Antibody Fv variants against a Bacillaceae adenylate kinase family enzyme

Target, an adenylate kinase family enzyme from Bacillaceae (residues unprefixed): MMASTLLLMTACENKEQADSLSLASNSKQIVFFSDEEEYEEEISYYNAIIELKKEYPEEIKNMKVLTASEVEEYYNTFRVNHCPAILVYYHNHVIVQIQGDAETRDIINPIANALSRN

Starting Fv (heavy chain H: and light chain L:, each numbered sequentially): VH: EVQLVESGGGLVKPGGSLRLSCAASGFSLDDNIDHWVRQTPEKRLEWVATILGLIGRTYFPDSVKGRFTISRDNAKNSLYLQMNSLRAEDTAVYYCARPVPPSPYSSEYGMDVWGQGTTVTVSS VL: DIVMTQTPLSLSVTPGQPASISCKSSQRLTSSGGKNLLNWYLQKPGQSPQLLIYYASNRFSGVPDRFSGSGSGTDFTLKISRVEAEDVGVYYCMQALKLPPTFGGGTKVEIK

Computed backbone of the complex, before any changes:
Amino acid sequence: MMASTLLLMTACENKEQADSLSLASNSKQIVFFSDEEEYEEEISYYNAIIELKKEYPEEIKNMKVLTASEVEEYYNTFRVNHCPAILVYYHNHVIVQIQGDAETRDIINPIANALSRN
Amino acid sequence: EVQLVESGGGLVKPGGSLRLSCAASGFSLDDNIDHWVRQTPEKRLEWVATILGLIGRTYFPDSVKGRFTISRDNAKNSLYLQMNSLRAEDTAVYYCARPVPPSPYSSEYGMDVWGQGTTVTVSS
Amino acid sequence: DIVMTQTPLSLSVTPGQPASISCKSSQRLTSSGGKNLLNWYLQKPGQSPQLLIYYASNRFSGVPDRFSGSGSGTDFTLKISRVEAEDVGVYYCMQALKLPPTFGGGTKVEIK
Repeated sequence: MMASTLLLMTACENKEQADSLSLASNSKQIVFFSDEEEYEEEISYYNAIIELKKEYPEEIKNMKVLTASEVEEYYNTFRVNHCPAILVYYHNHVIVQIQGDAETRDIINPIANALSRN
Repeated sequence: EVQLVESGGGLVKPGGSLRLSCAASGFSLDDNIDHWVRQTPEKRLEWVATILGLIGRTYFPDSVKGRFTISRDNAKNSLYLQMNSLRAEDTAVYYCARPVPPSPYSSEYGMDVWGQGTTVTVSS
Repeated sequence: DIVMTQTPLSLSVTPGQPASISCKSSQRLTSSGGKNLLNWYLQKPGQSPQLLIYYASNRFSGVPDRFSGSGSGTDFTLKISRVEAEDVGVYYCMQALKLPPTFGGGTKVEIK
């Protein structure tokens, strides 16, 4: 089910994929790639997101949540090839990215640093 | 002092529906992780549902997928399990459970706080 | 599904004596980060389950130090160094590595 659905949902070009997701380029945009199969790894990311919400409530409110089935379609745009994954998109670039197995602390710190920089 | 209290259990015929509630007190459900777990008459524990409230992601085992749904109402500080097309094998004590306190740095606590349970009996 | 096998099914212990419970999984429970995703719970009579041990060996807050967990991979052990009356109940292991999370069948601990 998953692979064929991805092809129907996205454009092939990096700009078109970012536009079809309605990603802001003038403000920092968090994108989270969620995966049903990686329950334990997903919980680490979710706990990080809850903690980040304490200091960055608007950025978390505007966070885009995507599925693992969309990862292959977004490889060229975001360089995501493993779920779960979280990234910050700003000025048409991914400025930080964590993917795969990670501890909650090691997700929070890079994302918070990226969100706090001018 | 933190508590989870389940309600809504009862006797229901096969094919019927029930809605279980889990009221939280002493803390807020917020955007945390919440689970439903059931204990069969044989005392086996079986995971039933998980909700990641902030992102709306839900997880179910194949045994209940398509029949059960999980939701939250943060204004009422409550978690729900809607059970449809009930079968005899769904007979169990149903618990809600959650990690408390969440810690971003030290651990995944899993199912740290459990309610007292509510009994569902599916029988003719 | 990962099958969790607990032994023994029941255990009668003289007060003050040690107890040991085994939990074996059908697959390795070690994450890519090196953590063993195995939890232990106690369900006291008339109560709901309570967490004792997470990550195979870490005691949860408020759990007495007479409880200890050990093991890695597929073989895990819960030990109680001196069983007290309040320790009676059913002990369960649970794996949190893969969906669905699965529990062992339980080990009933009684005082003789």

All structures and binding outcomes described here were computed, and none was measured.

(1) The first candidate carried H:D31→I + H:I33→K. H:D31 had formed a salt bridge with target K53 and hydrogen-bonded to Y46 through its own backbone, while H:I33 had rested against I43 and Y46. Predicted affinity decreased sharply, and the starting Fv remained the parent sequence. No reliable bound structure emerged, but removing a charge pair and placing lysine against hydrophobic residues could both have been costly.

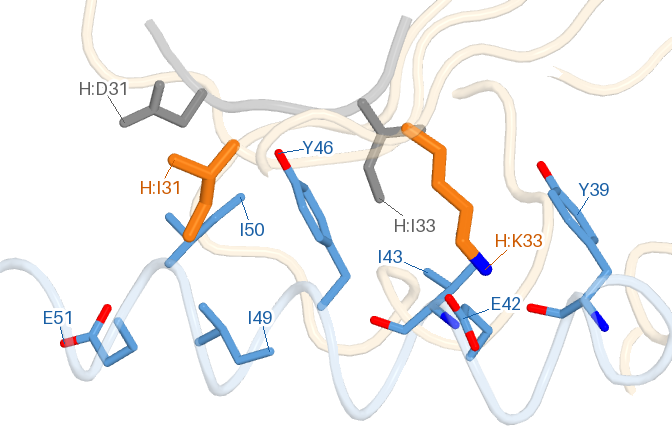
H:D31→I + H:I33→K overlaid on the parent pose near I43, Y46 and I50, with old side chains gray, new ones orange and target residues blue. Dashes in these pictures mark polar contacts in a single prediction; only those that persist from model to model count as bonds in the text.

(2) L:S31→N + L:G33→H replaced two CDR-L1 residues that had no persistent target contact. This candidate was a better predicted binder and became the parent sequence. L:H33 lay against A102 and E103 and hydrogen-bonded to D101 and the E103 backbone, whereas L:N31 made no stable contact in this model. A side chain reaching the target loop probably helped, although neither mutation was tested alone.

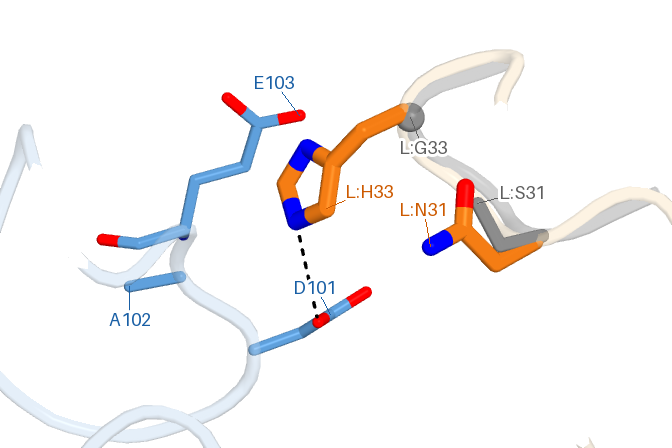
L:S31→N + L:G33→H near D101, A102 and E103, with the earlier binder overlaid on the new pose.

(3) In H:Y59→L + L:L99→V, both original residues had touched Y39; H:Y59 had also met E36, and the L:L99 backbone had hydrogen-bonded to E40. Predicted affinity was essentially unchanged, and the parent sequence was kept. Both replacements contacted only Y39, suggesting that smaller hydrophobic groups could cover this ring adequately.

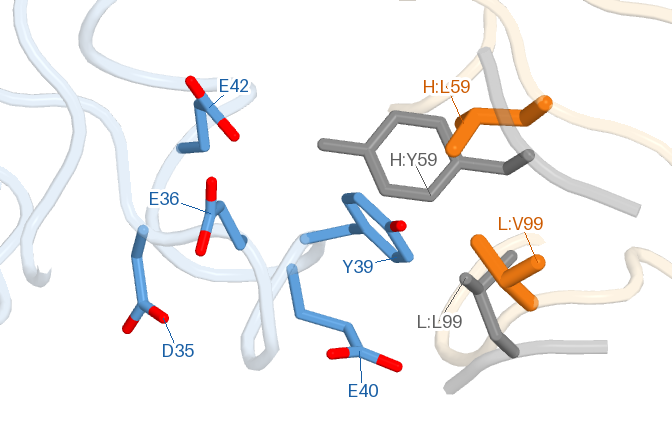
H:Y59→L + L:L99→V beside E36, Y39 and E40.

(4) H:R57→N + L:H33→K altered the arginine that had formed a salt bridge with E36 and a hydrogen bond with S34, along with the histidine on the D101–E103 loop. The calculation disfavored the pair. H:N57 hydrogen-bonded to S34 and E42, and L:K33 formed a salt bridge with D101. These bonds apparently did not make up for lost contact with E36 or reduced packing against A102.

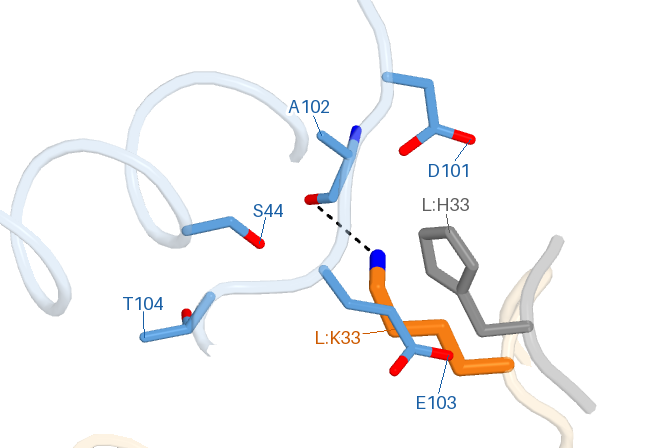
L:H33→K beside D101, A102 and E103.

(5) L:P101→L changed a CDR-L3 proline with no lasting target contact. The mutation was predicted to strengthen binding greatly and entered the parent sequence. The leucine reached Y39, and elsewhere H:I55 gained contact with F32 and V65. The longer hydrophobic side chain probably buried more of the Y39 ring, although releasing proline's backbone constraint may also have helped.

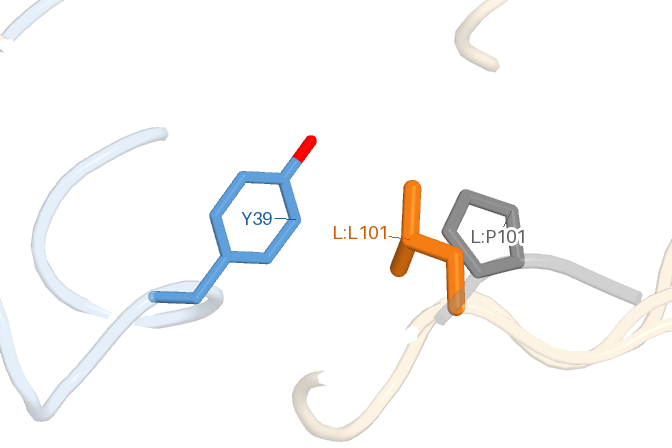
L:P101→L beside Y39.

(6) L:L101→F exchanged that leucine, which had rested on Y39, for an aromatic residue. The calculation showed no clear preference, so leucine stayed. Phenylalanine also met Y39, although L:N31 and L:L37 lost their contacts with E40. The position seemed to need hydrophobic bulk, with no added benefit from a ring.

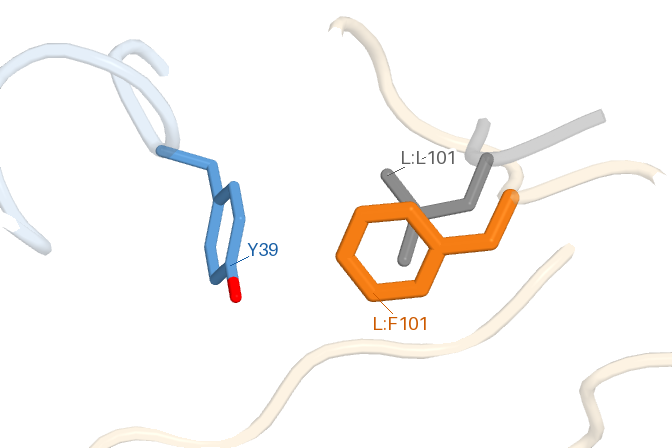
L:L101→F beside Y39.

(7) The next candidate combined H:D31→N + L:L37→Y. The aspartate had contacted Y46 and I50 and paired with K53, and the leucine had touched E40. It was a poorer predicted binder and was set aside. H:N31 retained only a hydrogen bond to K53, while L:Y37 added one to E40. Loss of the salt bridge was a plausible cause, but an effect of the bulkier tyrosine could not be excluded.

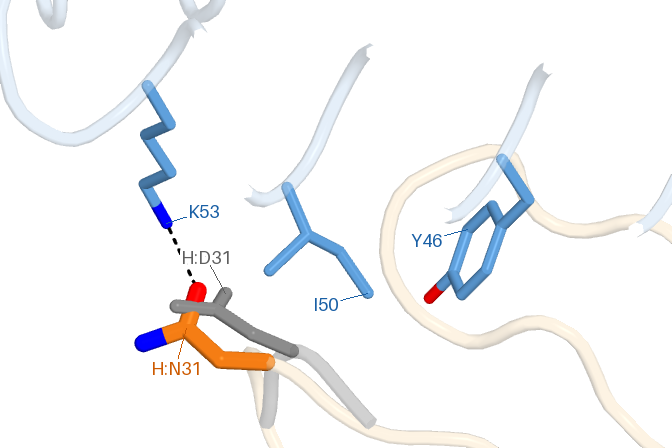
H:D31→N near Y46, I50 and K53.

(8) H:D34→M + H:P99→Q involved two positions that had not consistently touched the target. Predicted affinity increased, and both mutations joined the parent sequence. H:M34 made no stable target contact and H:Q99 only grazed Y39, so direct contacts did not explain the gain. The loops may have settled differently, since H:L52 now reached E42, H:L54 met I50, and H:Y59 hydrogen-bonded to the D35 backbone.

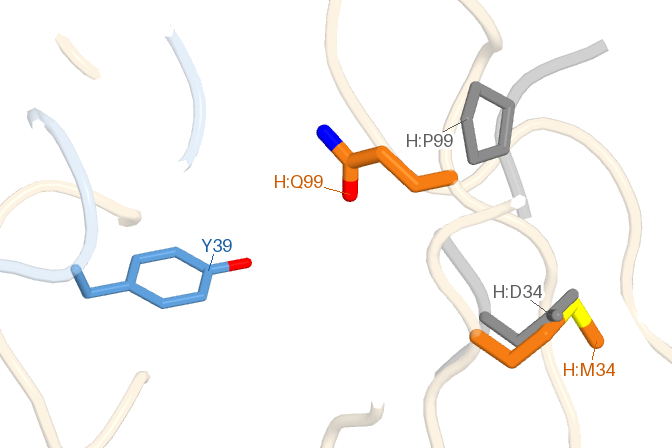
H:D34→M + H:P99→Q, shown with Y39.

(9) H:N32→H + H:Y59→D replaced an asparagine that had brushed Y46 and a tyrosine that had engaged D35, E36 and Y39. Predicted binding stayed about level, and neither mutation was retained. H:H32 remained marginal, and H:D59 only skimmed E36 and Y39. A new salt bridge between H:D30 and K53 may have offset the lost tyrosine contacts.

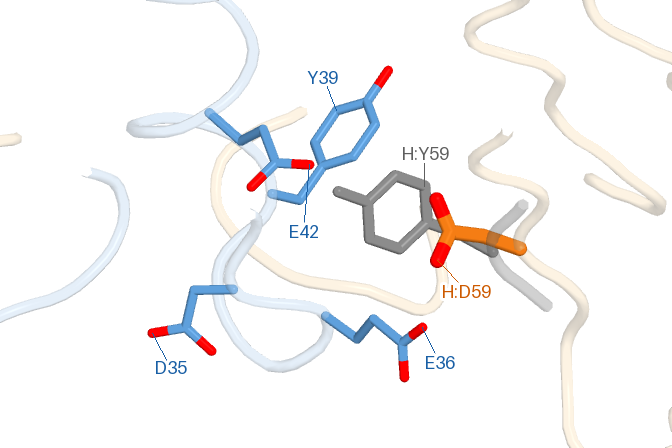
H:Y59→D near D35, E36 and Y39.

(10) In H:S28→T + L:H33→L, the serine had lacked a regular partner, while the histidine had covered D101–E103 and hydrogen-bonded to D101. The candidate was a comparable predicted binder, leaving the parent sequence in place. H:T28 remained unengaged, and L:L33 covered the same loop without the hydrogen bond. Packing may therefore have mattered more than that bond, although L:S32 also gained contacts with D101.

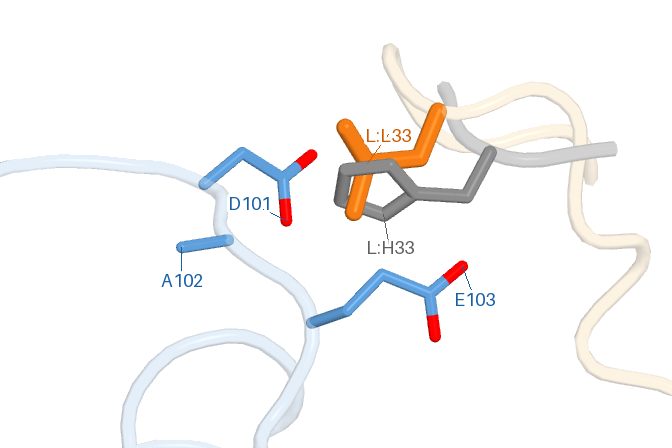
L:H33→L beside D101, A102 and E103.

(11) H:L52→I + L:L99→P substituted leucines that had lain against E42 and Y46, and against Y39, respectively. The combination was predicted to destabilize the complex and was dropped. H:I52 kept Y46 but lost E42, L:P99 still touched Y39, and the H:D31 backbone lost its bond to Y46. Either isoleucine's branching near the backbone or proline's rigidity could have disturbed the fit.

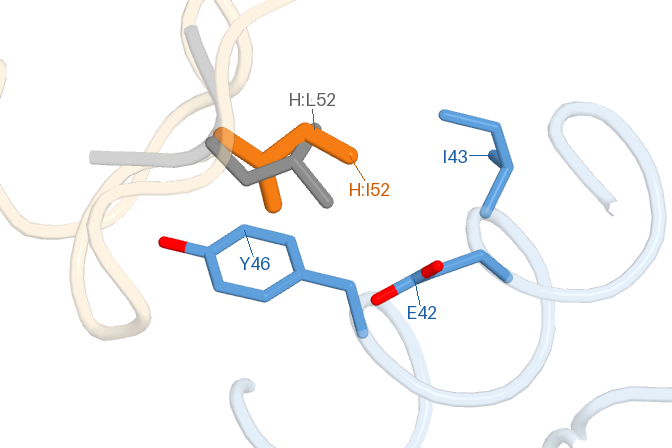
H:L52→I near E42, I43 and Y46.

(12) H:I33→T + L:N31→D changed the isoleucine on I43 and Y46 and an asparagine that by then hydrogen-bonded to E40. The calculation strongly disfavored this candidate. Neither new residue held a target contact, and the H:G53 backbone lost its bond to Y46. Threonine was probably too small and polar for the hydrophobic patch, and aspartate may have been repelled by E40.

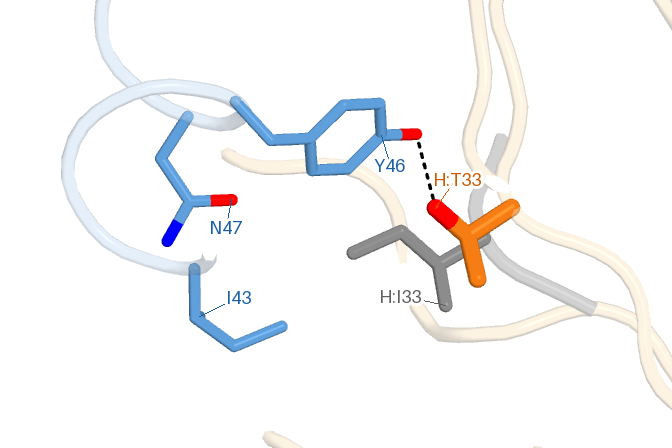
H:I33→T near I43, Y46 and N47.

(13) H:I33→P + H:R57→I replaced the same isoleucine on I43 and Y46, together with the arginine bonded to S34 and E36. Predicted affinity decreased, and the parent sequence stood. H:P33 touched only Y46, and H:I57 leaned on S34 without polar bonds. Reduced coverage of the helix and loss of the E36 salt bridge could each have contributed.

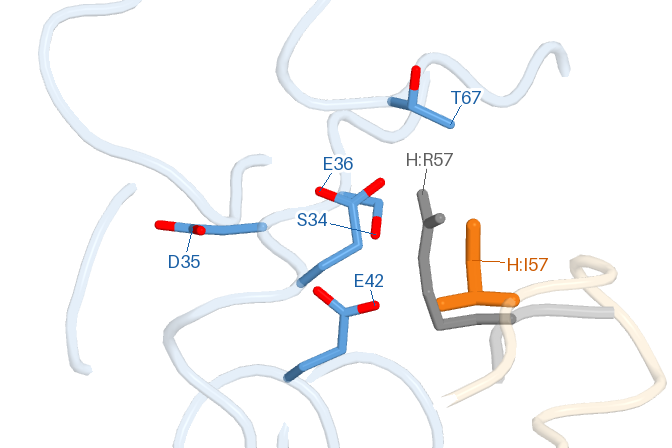
H:R57→I near S34, E36 and E42.

(14) H:L52→G removed the side chain that had contacted E42 and Y46. The result was a far poorer predicted binder, so leucine was kept. Glycine scarcely reached Y46, and the backbones of H:D31 and H:G53 both lost their hydrogen bonds to it. The leucine thus appeared both to cover the ring and to support the surrounding loop geometry.

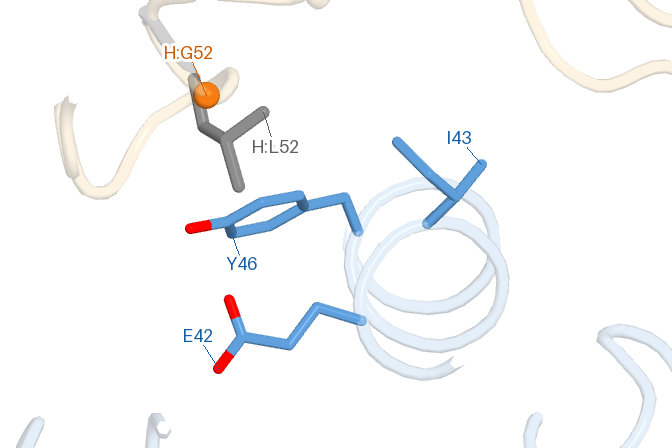
H:L52→G near E42, I43 and Y46.

(15) H:R57→N + L:H33→N exchanged the arginine at S34 and E36 and the histidine on D101–E103. These mutations were predicted to weaken binding and were not adopted. H:N57 again bonded to S34 and E42, while L:N33 kept D101 and E103 but lost A102. Every candidate lacking H:R57 lost the E36 salt bridge and was disfavored, which suggested a role for that charge pair, though each carried a second mutation.

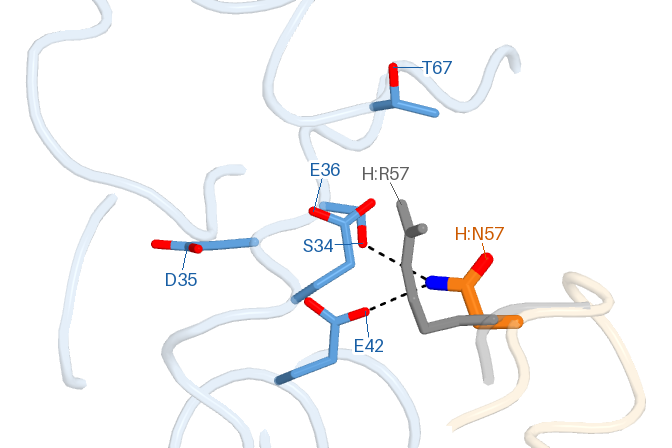
H:R57→N near S34, E36 and E42.

Candidate 8 was the best design overall and a far better predicted binder than the starting Fv. It carried H:D34→M + H:P99→Q + L:S31→N + L:G33→H + L:P101→L, and its interface was modelled with confidence.

Final sequence: VH: EVQLVESGGGLVKPGGSLRLSCAASGFSLDDNIMHWVRQTPEKRLEWVATILGLIGRTYFPDSVKGRFTISRDNAKNSLYLQMNSLRAEDTAVYYCARQVPPSPYSSEYGMDVWGQGTTVTVSS VL: DIVMTQTPLSLSVTPGQPASISCKSSQRLTNSHGKNLLNWYLQKPGQSPQLLIYYASNRFSGVPDRFSGSGSGTDFTLKISRVEAEDVGVYYCMQALKLPLTFGGGTKVEIK

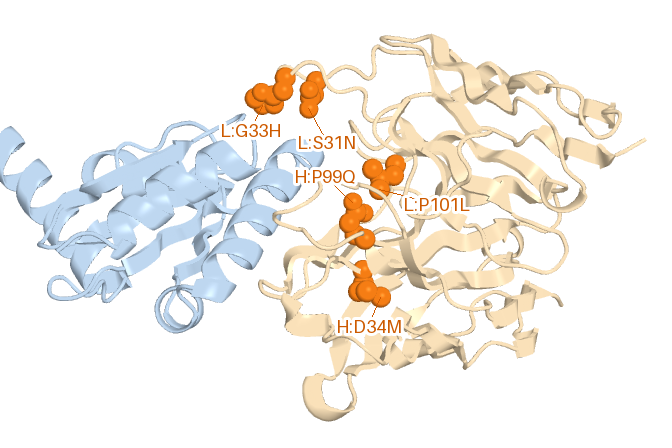
The final complex, with the target pale blue, the binder pale orange and side chains that differ from the start shown as orange spheres.

The predictions favored hydrophobic coverage of two helical target tyrosines, Y39 and Y46. Y46 was surrounded by aliphatic side chains at H:33, H:52, H:54 and H:55, with hydrogen bonds from the neighboring binder backbone. Y39 was best served by leucine or phenylalanine at L:101, the only position where a single mutation gave a large predicted gain. Its other partners, H:59 and L:99, tolerated smaller hydrophobic residues.

Around this core, the favored designs matched the target's charges, with aspartate at H:31 facing K53 and arginine at H:57 facing E36. L:K35 and L:K98, which were never varied, paired with E103 and E38. These designs also had a neutral hydrogen-bond donor at L:31 near E40 and histidine at L:33 against the D101–E103 loop, where leucine appeared to serve equally well. H:M34 and H:Q99 were favored together, probably for indirect reasons.

The calculations argued most directly against removing the H:L52 side chain. Evidence from paired mutations also weighed against lysine, threonine or proline at H:33, an acidic residue at L:31, and neutralizing H:D31 or H:R57.